# Side-chain changes in a minibinder against a manganese transport regulator

The target was the manganese transport regulator from Bacillaceae.

Target sequence: MVTAVAKQYLKNMYIIVNPTNQVIPSQLANTLSVNPSNVSKMTRKLAKHGWIEYEHYGKMYLTKKGKQLGQTLVKNHEVLEQFLKMIGVEDAYIVKELYEIEFHISPYLIKQIEILNQYFSQDELRLQSFYQFRNNTIPPLL

Starting binder sequence: MRRLTPEELERFERSIRILEEFAELFEEAIRASGNASEADRRLLAILKRAIEELKRAYEAAKRAQ

The predicted pose of the binder on its target:
């Protein structure tokens, strides 16, 4: 029952809340570039399904499962970004491709990509050699 | 560009082979699931295109030996 929009909220809430464990609605609205009514509607849904809880003065915080999902989504973003950079997707297009895929790609395939990233990064020489050859021989993909 | 040593060329070929094997695994997983997402297919297409470009570069580098 977690939509891509809900995932986007949870990921950004996790990023915001990390130092204080609380999220202020106006900060979330600014971070996501959405109006306050959209924040209010989505956070009510998130609270209804146990991803966040409200406090007395309109403050909210991620529940344990909300934090776990938010953390996973941040990690997924990093895994996919590393992969796209490695295979030669130009930085400007990395933003576009992540927008299309990061909340929809299967957990199994994310894990396989993580393993592939580790293979290339285990040895700094291996990763640097691959980048040097890739960048000097092939124009950027996309 | 610069001429590659035999070891550099071999390392590059092996990296291409690893990516090819990964793409085959990825494609089989998509087929077996029956419910692969558009994101899964899009990522596979990007990977396949990258592999094609890498293979062309490898063959060009090999000929320059």
């Amino acid at each position: 029952m977690v939509t891509a929009v809900a995932k986007q909220y949870l990921k950004n809430m996790y990023i915001i809340v990390n130092p204080t464990n609380q999220v202020i609605p106006s900060q979330l609205a600014n971070t996501l570039s959405v109006n306050p009514s959209n924040v209010s509607k989505m956070t009510r849904k998130l609270a209804k399904h146990g991803w966040i809880e409200y406090e007395h003065y309109g403050k909210m915080y991620l529940t344990k499962k909300g934090k776990q999902l938010g953390q996973t989504l941040v990690k997924n973003h990093e895994v996919l970004e590393q992969f796209l950079k490695m295979i030669g997707v130009e930085d400007a297009y990395i933003v576009k491709e992540l927008y299309e895929i990061e909340f929809h790609i299967s957990p199994y395939l994310i894990k396989q990509i993580e393993i592939l990233n580790q293979y290339f990064s285990q040895d700094e020489l291996r990763l640097q050699s691959f980048y040097q050859f890739r960048n000097n021989t092939i124009p950027p993909l996309l | 560009m610069r001429r590659l040593t035999p070891e550099e060329l071999e390392r590059f070929e092996r990296s291409i082979r690893i990516l090819e094997e990964f793409a085959e695994l990825f494609e089989e997983a998509i087929r077996a699931s029956g419910n692969a997402s558009e994101a899964d297919r899009r990522l596979l297409a990007i990977l396949k295109r990258a592999i094609e470009e890498l293979k062309r570069a490898y063959e060009a580098a090999k000929r320059a030996q």

All structures and shifts in binding described here came from computation, not experiment.

## Leu19Trp/Leu43Trp

Binder Leu19, in helix 1, lay against target Leu116, Phe120 and Phe130, while Leu43, in helix 2, met target Phe83 and Ile105. With both changed to tryptophan, the candidate ranked lower than the starting design. It could not be placed reliably on the target, perhaps because one or both indole rings lacked room.

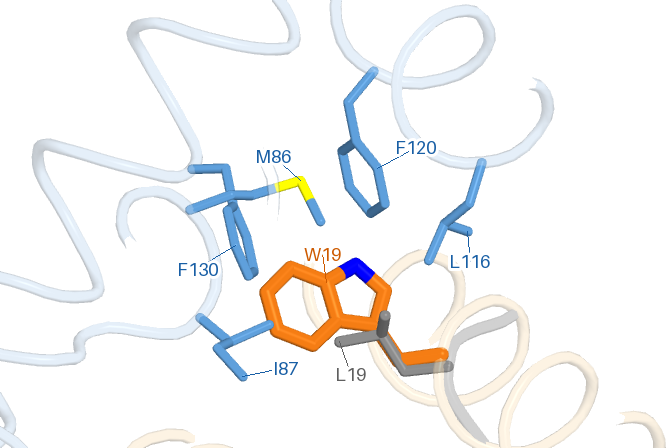
Leu19Trp overlaid on the earlier pose, with the old side chain gray, the new one orange and target residues, including Leu116, Phe120 and Phe130, blue. Throughout, dashed lines are the polar contacts of just the one model drawn; the discussion ignores those that don't recur across predictions.

## Met1Ser/Glu53Tyr

Met1, in the binder's opening loop, touched target Asn136, and Glu53, in helix 2, touched target Ile138. Predicted affinity was higher with serine and tyrosine, and this candidate became the running best. Ser1 only grazed Asn136, whereas Tyr53 rested on target Ile138 and Leu141, and binder Leu47 reached target Ile87. An aromatic ring plausibly suited this nonpolar patch better than a carboxylate, though neither change was tried alone.

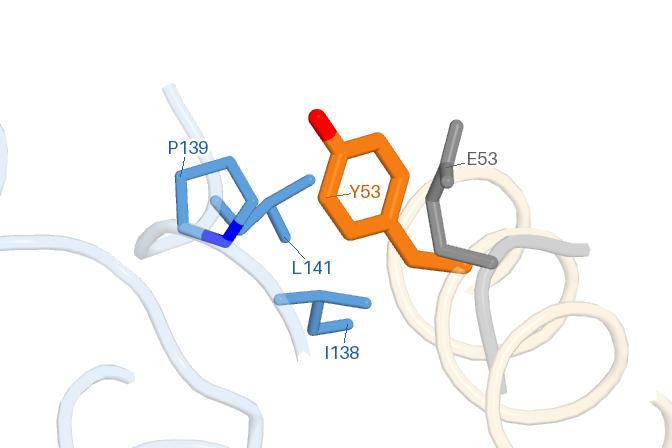
Glu53Tyr beside target Ile138, Pro139 and Leu141.

## Ala29Gly

Glycine removed the methyl group with which Ala29, in helix 1, met target Tyr108. The candidate scored about level with the running best and was not kept. Gly29 made no lasting contact, suggesting that the methyl had contributed little.

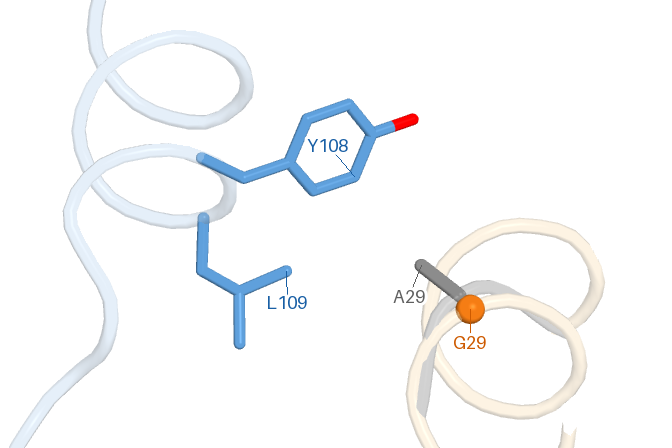
Ala29Gly near target Tyr108 and Leu109.

## Arg11Asp/Asp40Ala

Arg11, in helix 1, leaned on target Leu125. Asp40, in helix 2, touched target Leu109 and hydrogen-bonded to the backbone of target Ser106. Together the changes were expected to enhance affinity, and both were carried forward.

Asp11 merely brushed target Arg126, as Ala40 did target Ile105 and Leu109. Binder Leu25 and Leu54 gained contacts with target Gln112 and Ile138, respectively, while Leu47 left target Ile87. Asp11 may have offset repulsion between Arg126 and binder Arg14, now close together, or Ala40 may have avoided the cost of partly burying a charge.

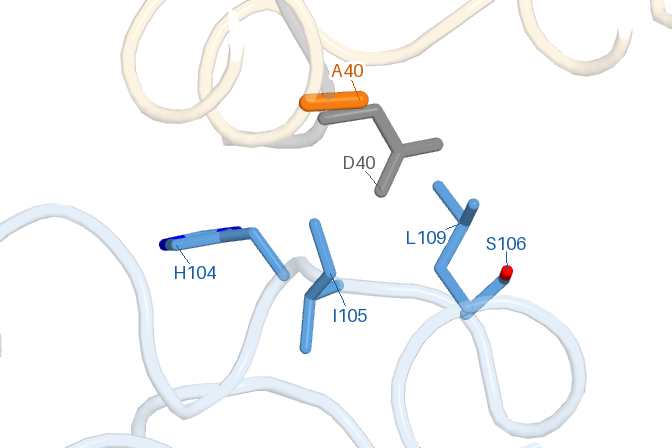
Asp40Ala with target His104, Ile105, Ser106 and Leu109.

## Phe12Tyr

This change added a hydroxyl to Phe12, a helix 1 residue lying against target Phe130 and Phe133. The candidate was predicted to bind more weakly than the running best. Tyr12 kept both partners, so the contacts did not explain the decline.

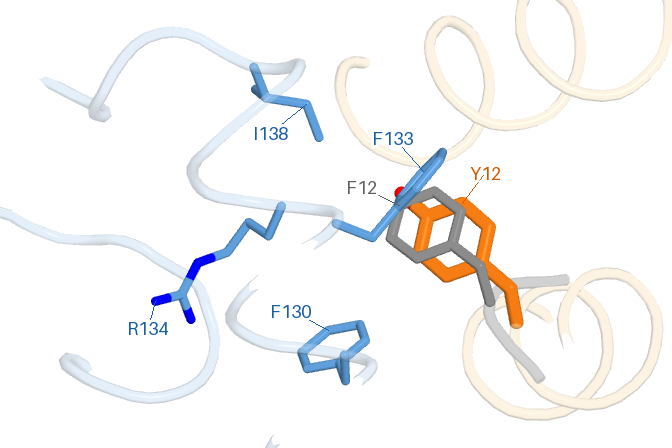
Phe12Tyr beside target Phe130 and Phe133.

## Phe22Ala/Leu54Glu

Phe22, in helix 1, sat among target Phe83, Gln112, Ile113 and Leu116, and Leu54, in helix 2, met target Phe130, Arg134 and Ile138. The candidate scored far below the running best, and no dependable binding arrangement emerged. Removing the ring probably left a cavity, and glutamate may have been costly to bury, but the effects could not be separated.

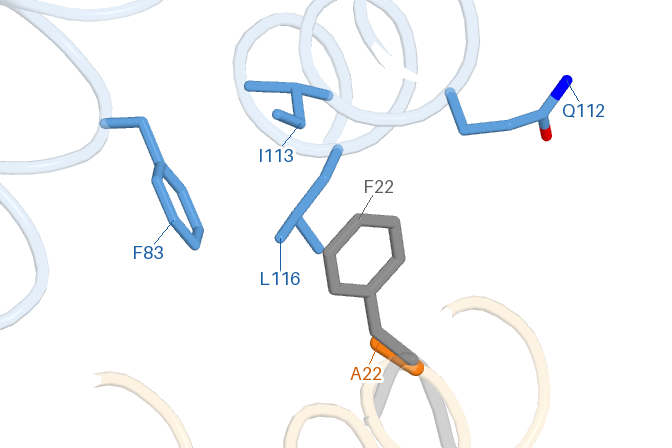
Phe22Ala overlaid on the earlier pose, among target Phe83, Gln112, Ile113 and Leu116.

## Ala39Ile

Ala39, in helix 2, rested against target Ile101 and His104. With isoleucine there, predicted affinity was much lower. The binder's placement became uncertain, suggesting that a branched side chain could not fit where the helix closely approached the target.

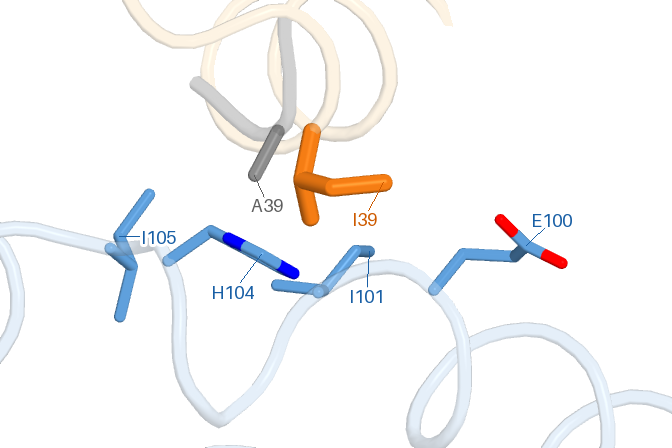
Ala39Ile superimposed on the earlier pose, near target Glu100, Ile101, His104 and Ile105.

## Arg42Trp

Arg42, in helix 2, formed a salt bridge with target Glu97 and lay along target Glu100 and Ile101. The tryptophan candidate ranked lower than the running best. Trp42 touched target Glu97, Ile101 and Leu142, while binder Ile46 lost contact with Glu97. The new packing apparently did not repay the loss of the charge pair.

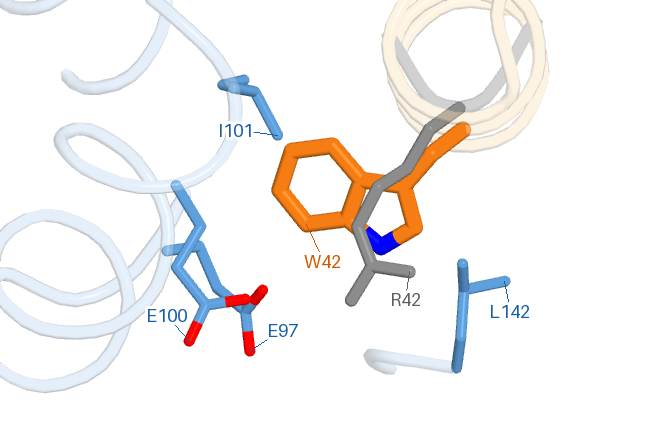
Arg42Trp with target Glu97, Glu100, Ile101 and Leu142.

## Ala57Tyr

Ala57, late in helix 2, contacted target Phe133 and Thr137. Tyrosine was expected to reduce affinity sharply. It retained only Phe133, and distant binder Leu25 parted from target Gln112, hinting that the large ring had shifted the binder.

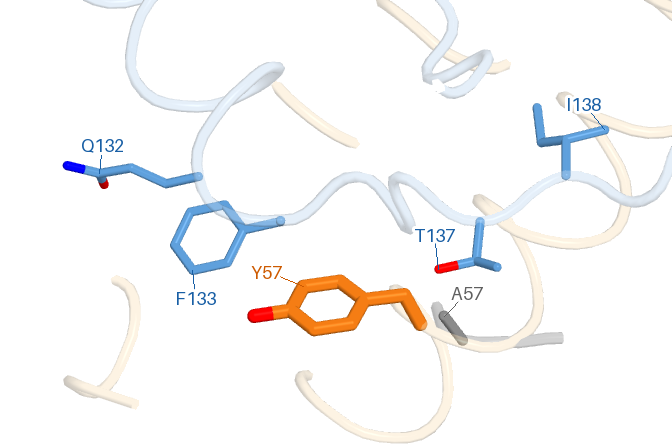
Ala57Tyr near target Phe133, Thr137 and Ile138.

## Leu47Phe/Ala50Val

In the middle of helix 2, Leu47 touched target Phe83 and Ala50 touched target Ile87. Enlarging both gave a candidate that ranked far lower and had no trustworthy modelled complex. The side chains remained nonpolar, so crowding at one or both sites seemed the likely cause.

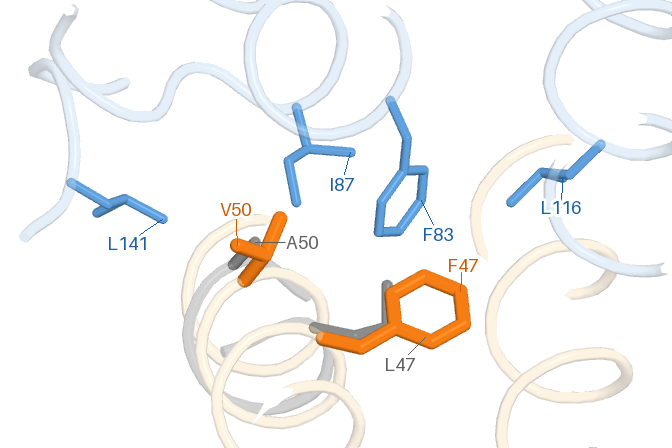
Leu47Phe/Ala50Val with target Phe83, Ile87, Leu116 and Leu141.

## Ile18Trp/Ala39Phe

Ile18, in helix 1, lay on target Tyr119, and Ala39 faced target Ile101 and His104. With aromatic residues at both positions, the candidate was predicted to bind far more weakly. Its contacts could not be assigned with confidence. Crowding at position 39 would agree with Ala39Ile, although Trp18 might also have contributed.

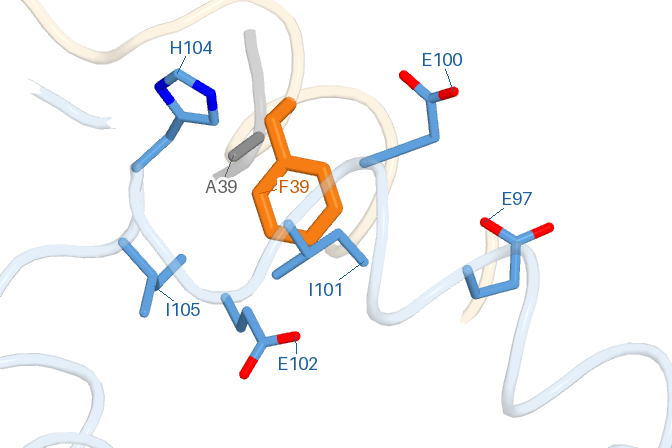
Ala39Phe overlaid on the earlier pose, near target Glu100, Ile101, His104 and Ile105.

## Ala57Leu

Leucine replaced the binder alanine next to target Phe133 and Thr137. The candidate scored far below the running best, with its position on the target unresolved. Since an aliphatic side chain fared poorly just as tyrosine had, size was the probable obstacle.

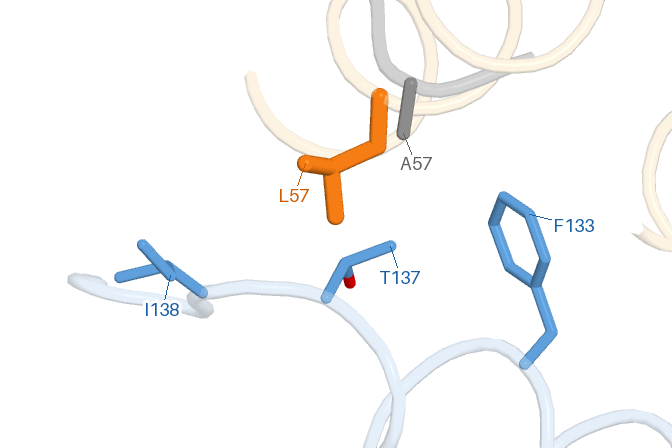
Ala57Leu beside target Phe133, Thr137 and Ile138.

## Phe12Trp

Binder Phe12, still against target Phe130 and Phe133, gave way to a larger ring system. Predicted affinity was much lower. Trp12 kept both neighbors, but binder Leu25 lost target Gln112, and binder Ser37 lost its hydrogen bond to the backbone of target His104. Accommodating the indole may have disturbed the wider interface.

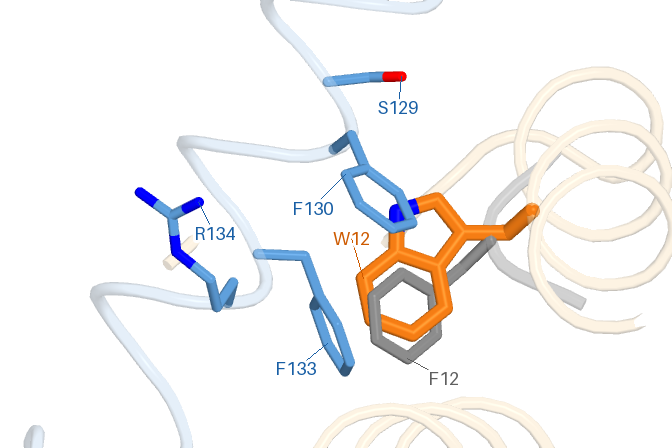
Phe12Trp with target Ser129, Phe130, Phe133 and Arg134.

## Ser15Phe

Ser15, in helix 1, was a small polar residue beside target Phe120 and Phe130. The phenylalanine candidate was predicted to bind more tightly and became the running best.

Phe15 reached target Met86, Phe120 and Leu127. Around it, binder Ile18 gained Phe120 as Leu19 lost it, binder Leu19 and Leu47 met target Ile87, and binder Leu4 and Phe12 left target Phe133. The ring probably filled a hydrophobic pocket that serine had left largely empty.

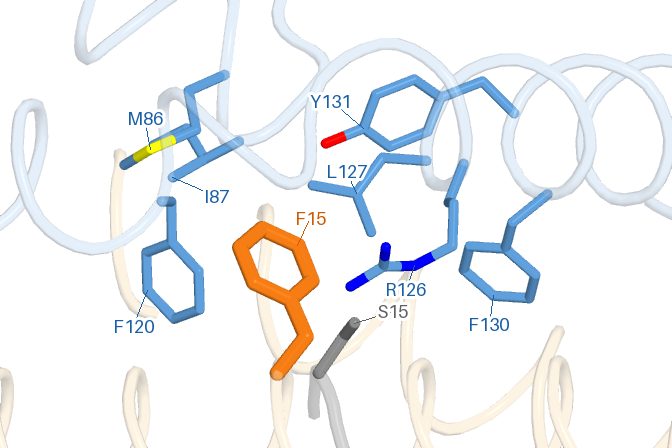
Ser15Phe among target Met86, Phe120, Leu127 and Phe130.

## Ala57Met

In the new running best, binder Ala57 rested on target Arg134. Changing it to methionine was expected to reduce affinity greatly. Met57 touched target Ile138 instead, and the losses elsewhere included binder Phe15's contact with target Leu127 and Tyr53's with Arg134. Even a flexible side chain seemed too large here.

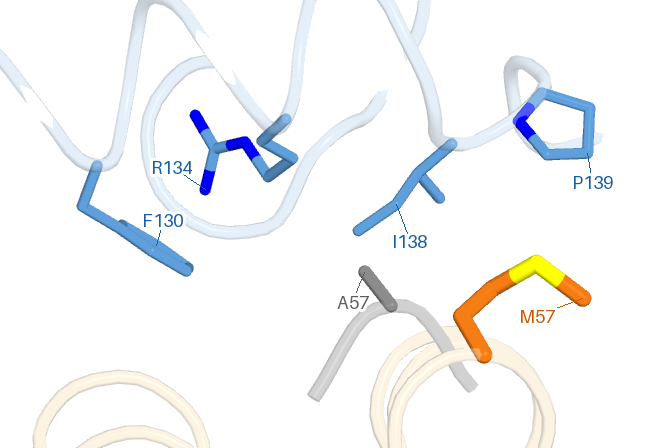
Ala57Met near target Phe130, Arg134, Ile138 and Pro139.

## Phe12Tyr/Tyr58Phe

Binder Phe12 now contacted target Phe130, while Tyr58, in helix 2, had no consistent partner on the target. The candidate ranked lower than the running best. Tyr12 touched target Phe130 and Phe133, and Phe58 stayed unengaged. These contacts offered no explanation, though the earlier result with Phe12Tyr alone pointed to the added hydroxyl.

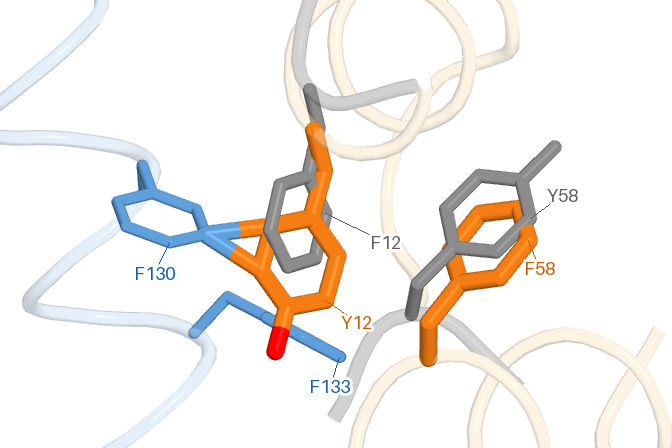
Phe12Tyr/Tyr58Phe with target Phe130 and Phe133.

## Leu54Asn

Leu54, in helix 2, by now lay against target Tyr131. With asparagine in its place, the candidate scored above the running best and replaced it.

Asn54 hydrogen-bonded to target Arg134 and the backbone of target Ile87. Binder Phe15 added target Phe130 and Tyr131, although binder Ser37 lost its bond to target His104 and Leu47 left Ile87. The neutral amide probably satisfied polar groups that leucine could not, and may have let Phe15 settle further into its pocket.

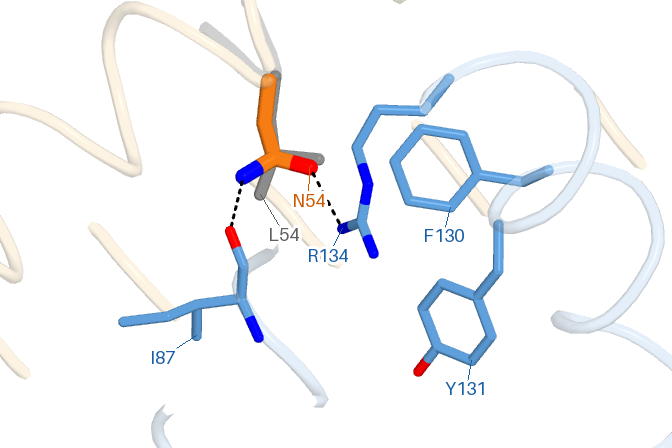
Leu54Asn among target Ile87, Phe130, Tyr131 and Arg134.

## Phe15Ile/Ile18Val

In helix 1, Phe15 was surrounded by target Met86, Phe120, Leu127, Phe130 and Tyr131, and Ile18 touched target Tyr119 and Phe120. Predicted affinity was far lower with both shortened. Val18 kept its partners, but Ile15 no longer reached Met86 or Tyr131, and binder Ile46 lost target Leu142. An underfilled pocket at position 15 was a plausible cause, though that change was not isolated.

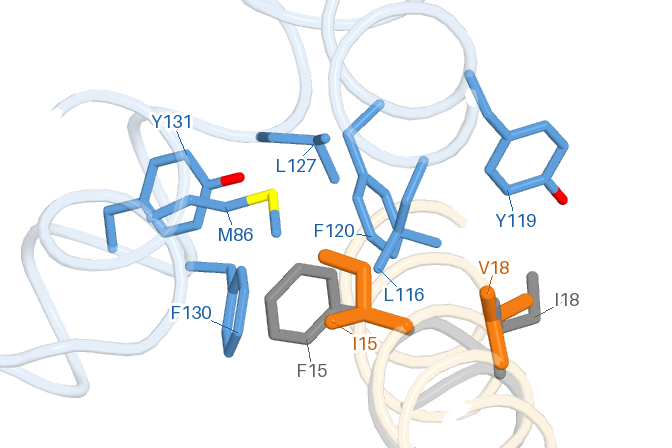
Phe15Ile/Ile18Val with target Met86, Tyr119, Phe120, Leu127, Phe130 and Tyr131.

## The resulting design and what the predictions favored

The best design overall carried Met1Ser/Arg11Asp/Ser15Phe/Asp40Ala/Glu53Tyr/Leu54Asn. It ranked far higher than the starting design, and its interface was predicted with confidence.

Final binder sequence: SRRLTPEELEDFERFIRILEEFAELFEEAIRASGNASEAARRLLAILKRAIEYNKRAYEAAKRAQ

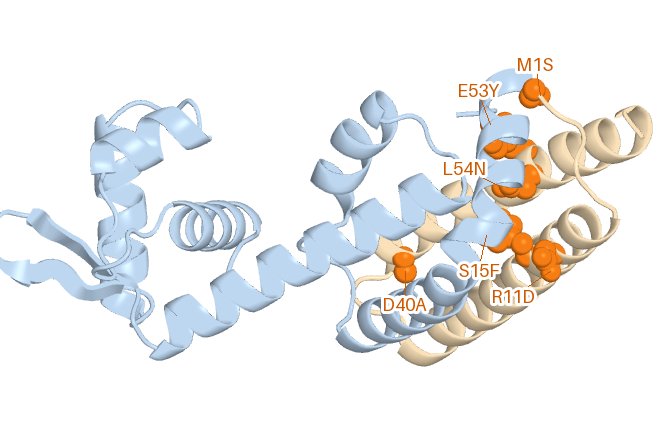
The final complex, with the target pale blue, the binder pale orange and side chains that differ from the start as orange spheres.

The predictions favored a hydrophobic face on helix 1, with Phe15 in the pocket around target Met86, Phe120 and Tyr131, Phe22 against target Phe83 and Leu116, and Phe12 on target Phe130. On helix 2, they favored Leu43 and Leu47 against target Phe83, and Tyr53 along target Ile138 to Leu141, hydrogen-bonded to the backbones of target Arg134 and Ile138. Polar side chains suited sites with matching partners: Arg42 with target Glu97, Asn54 with target Arg134 and the Ile87 backbone, and Asp11, which ended in a salt bridge with target Arg126.

They weighed against enlarging binder Ala39 or Ala57, placing tyrosine or tryptophan at position 12, and trading Arg42 for tryptophan. Joint enlargements at positions 19 and 43 or 47 and 50 were also disfavored, as were Phe22Ala/Leu54Glu and Phe15Ile/Ile18Val. Added bulk appeared to help only where the target had room to receive it.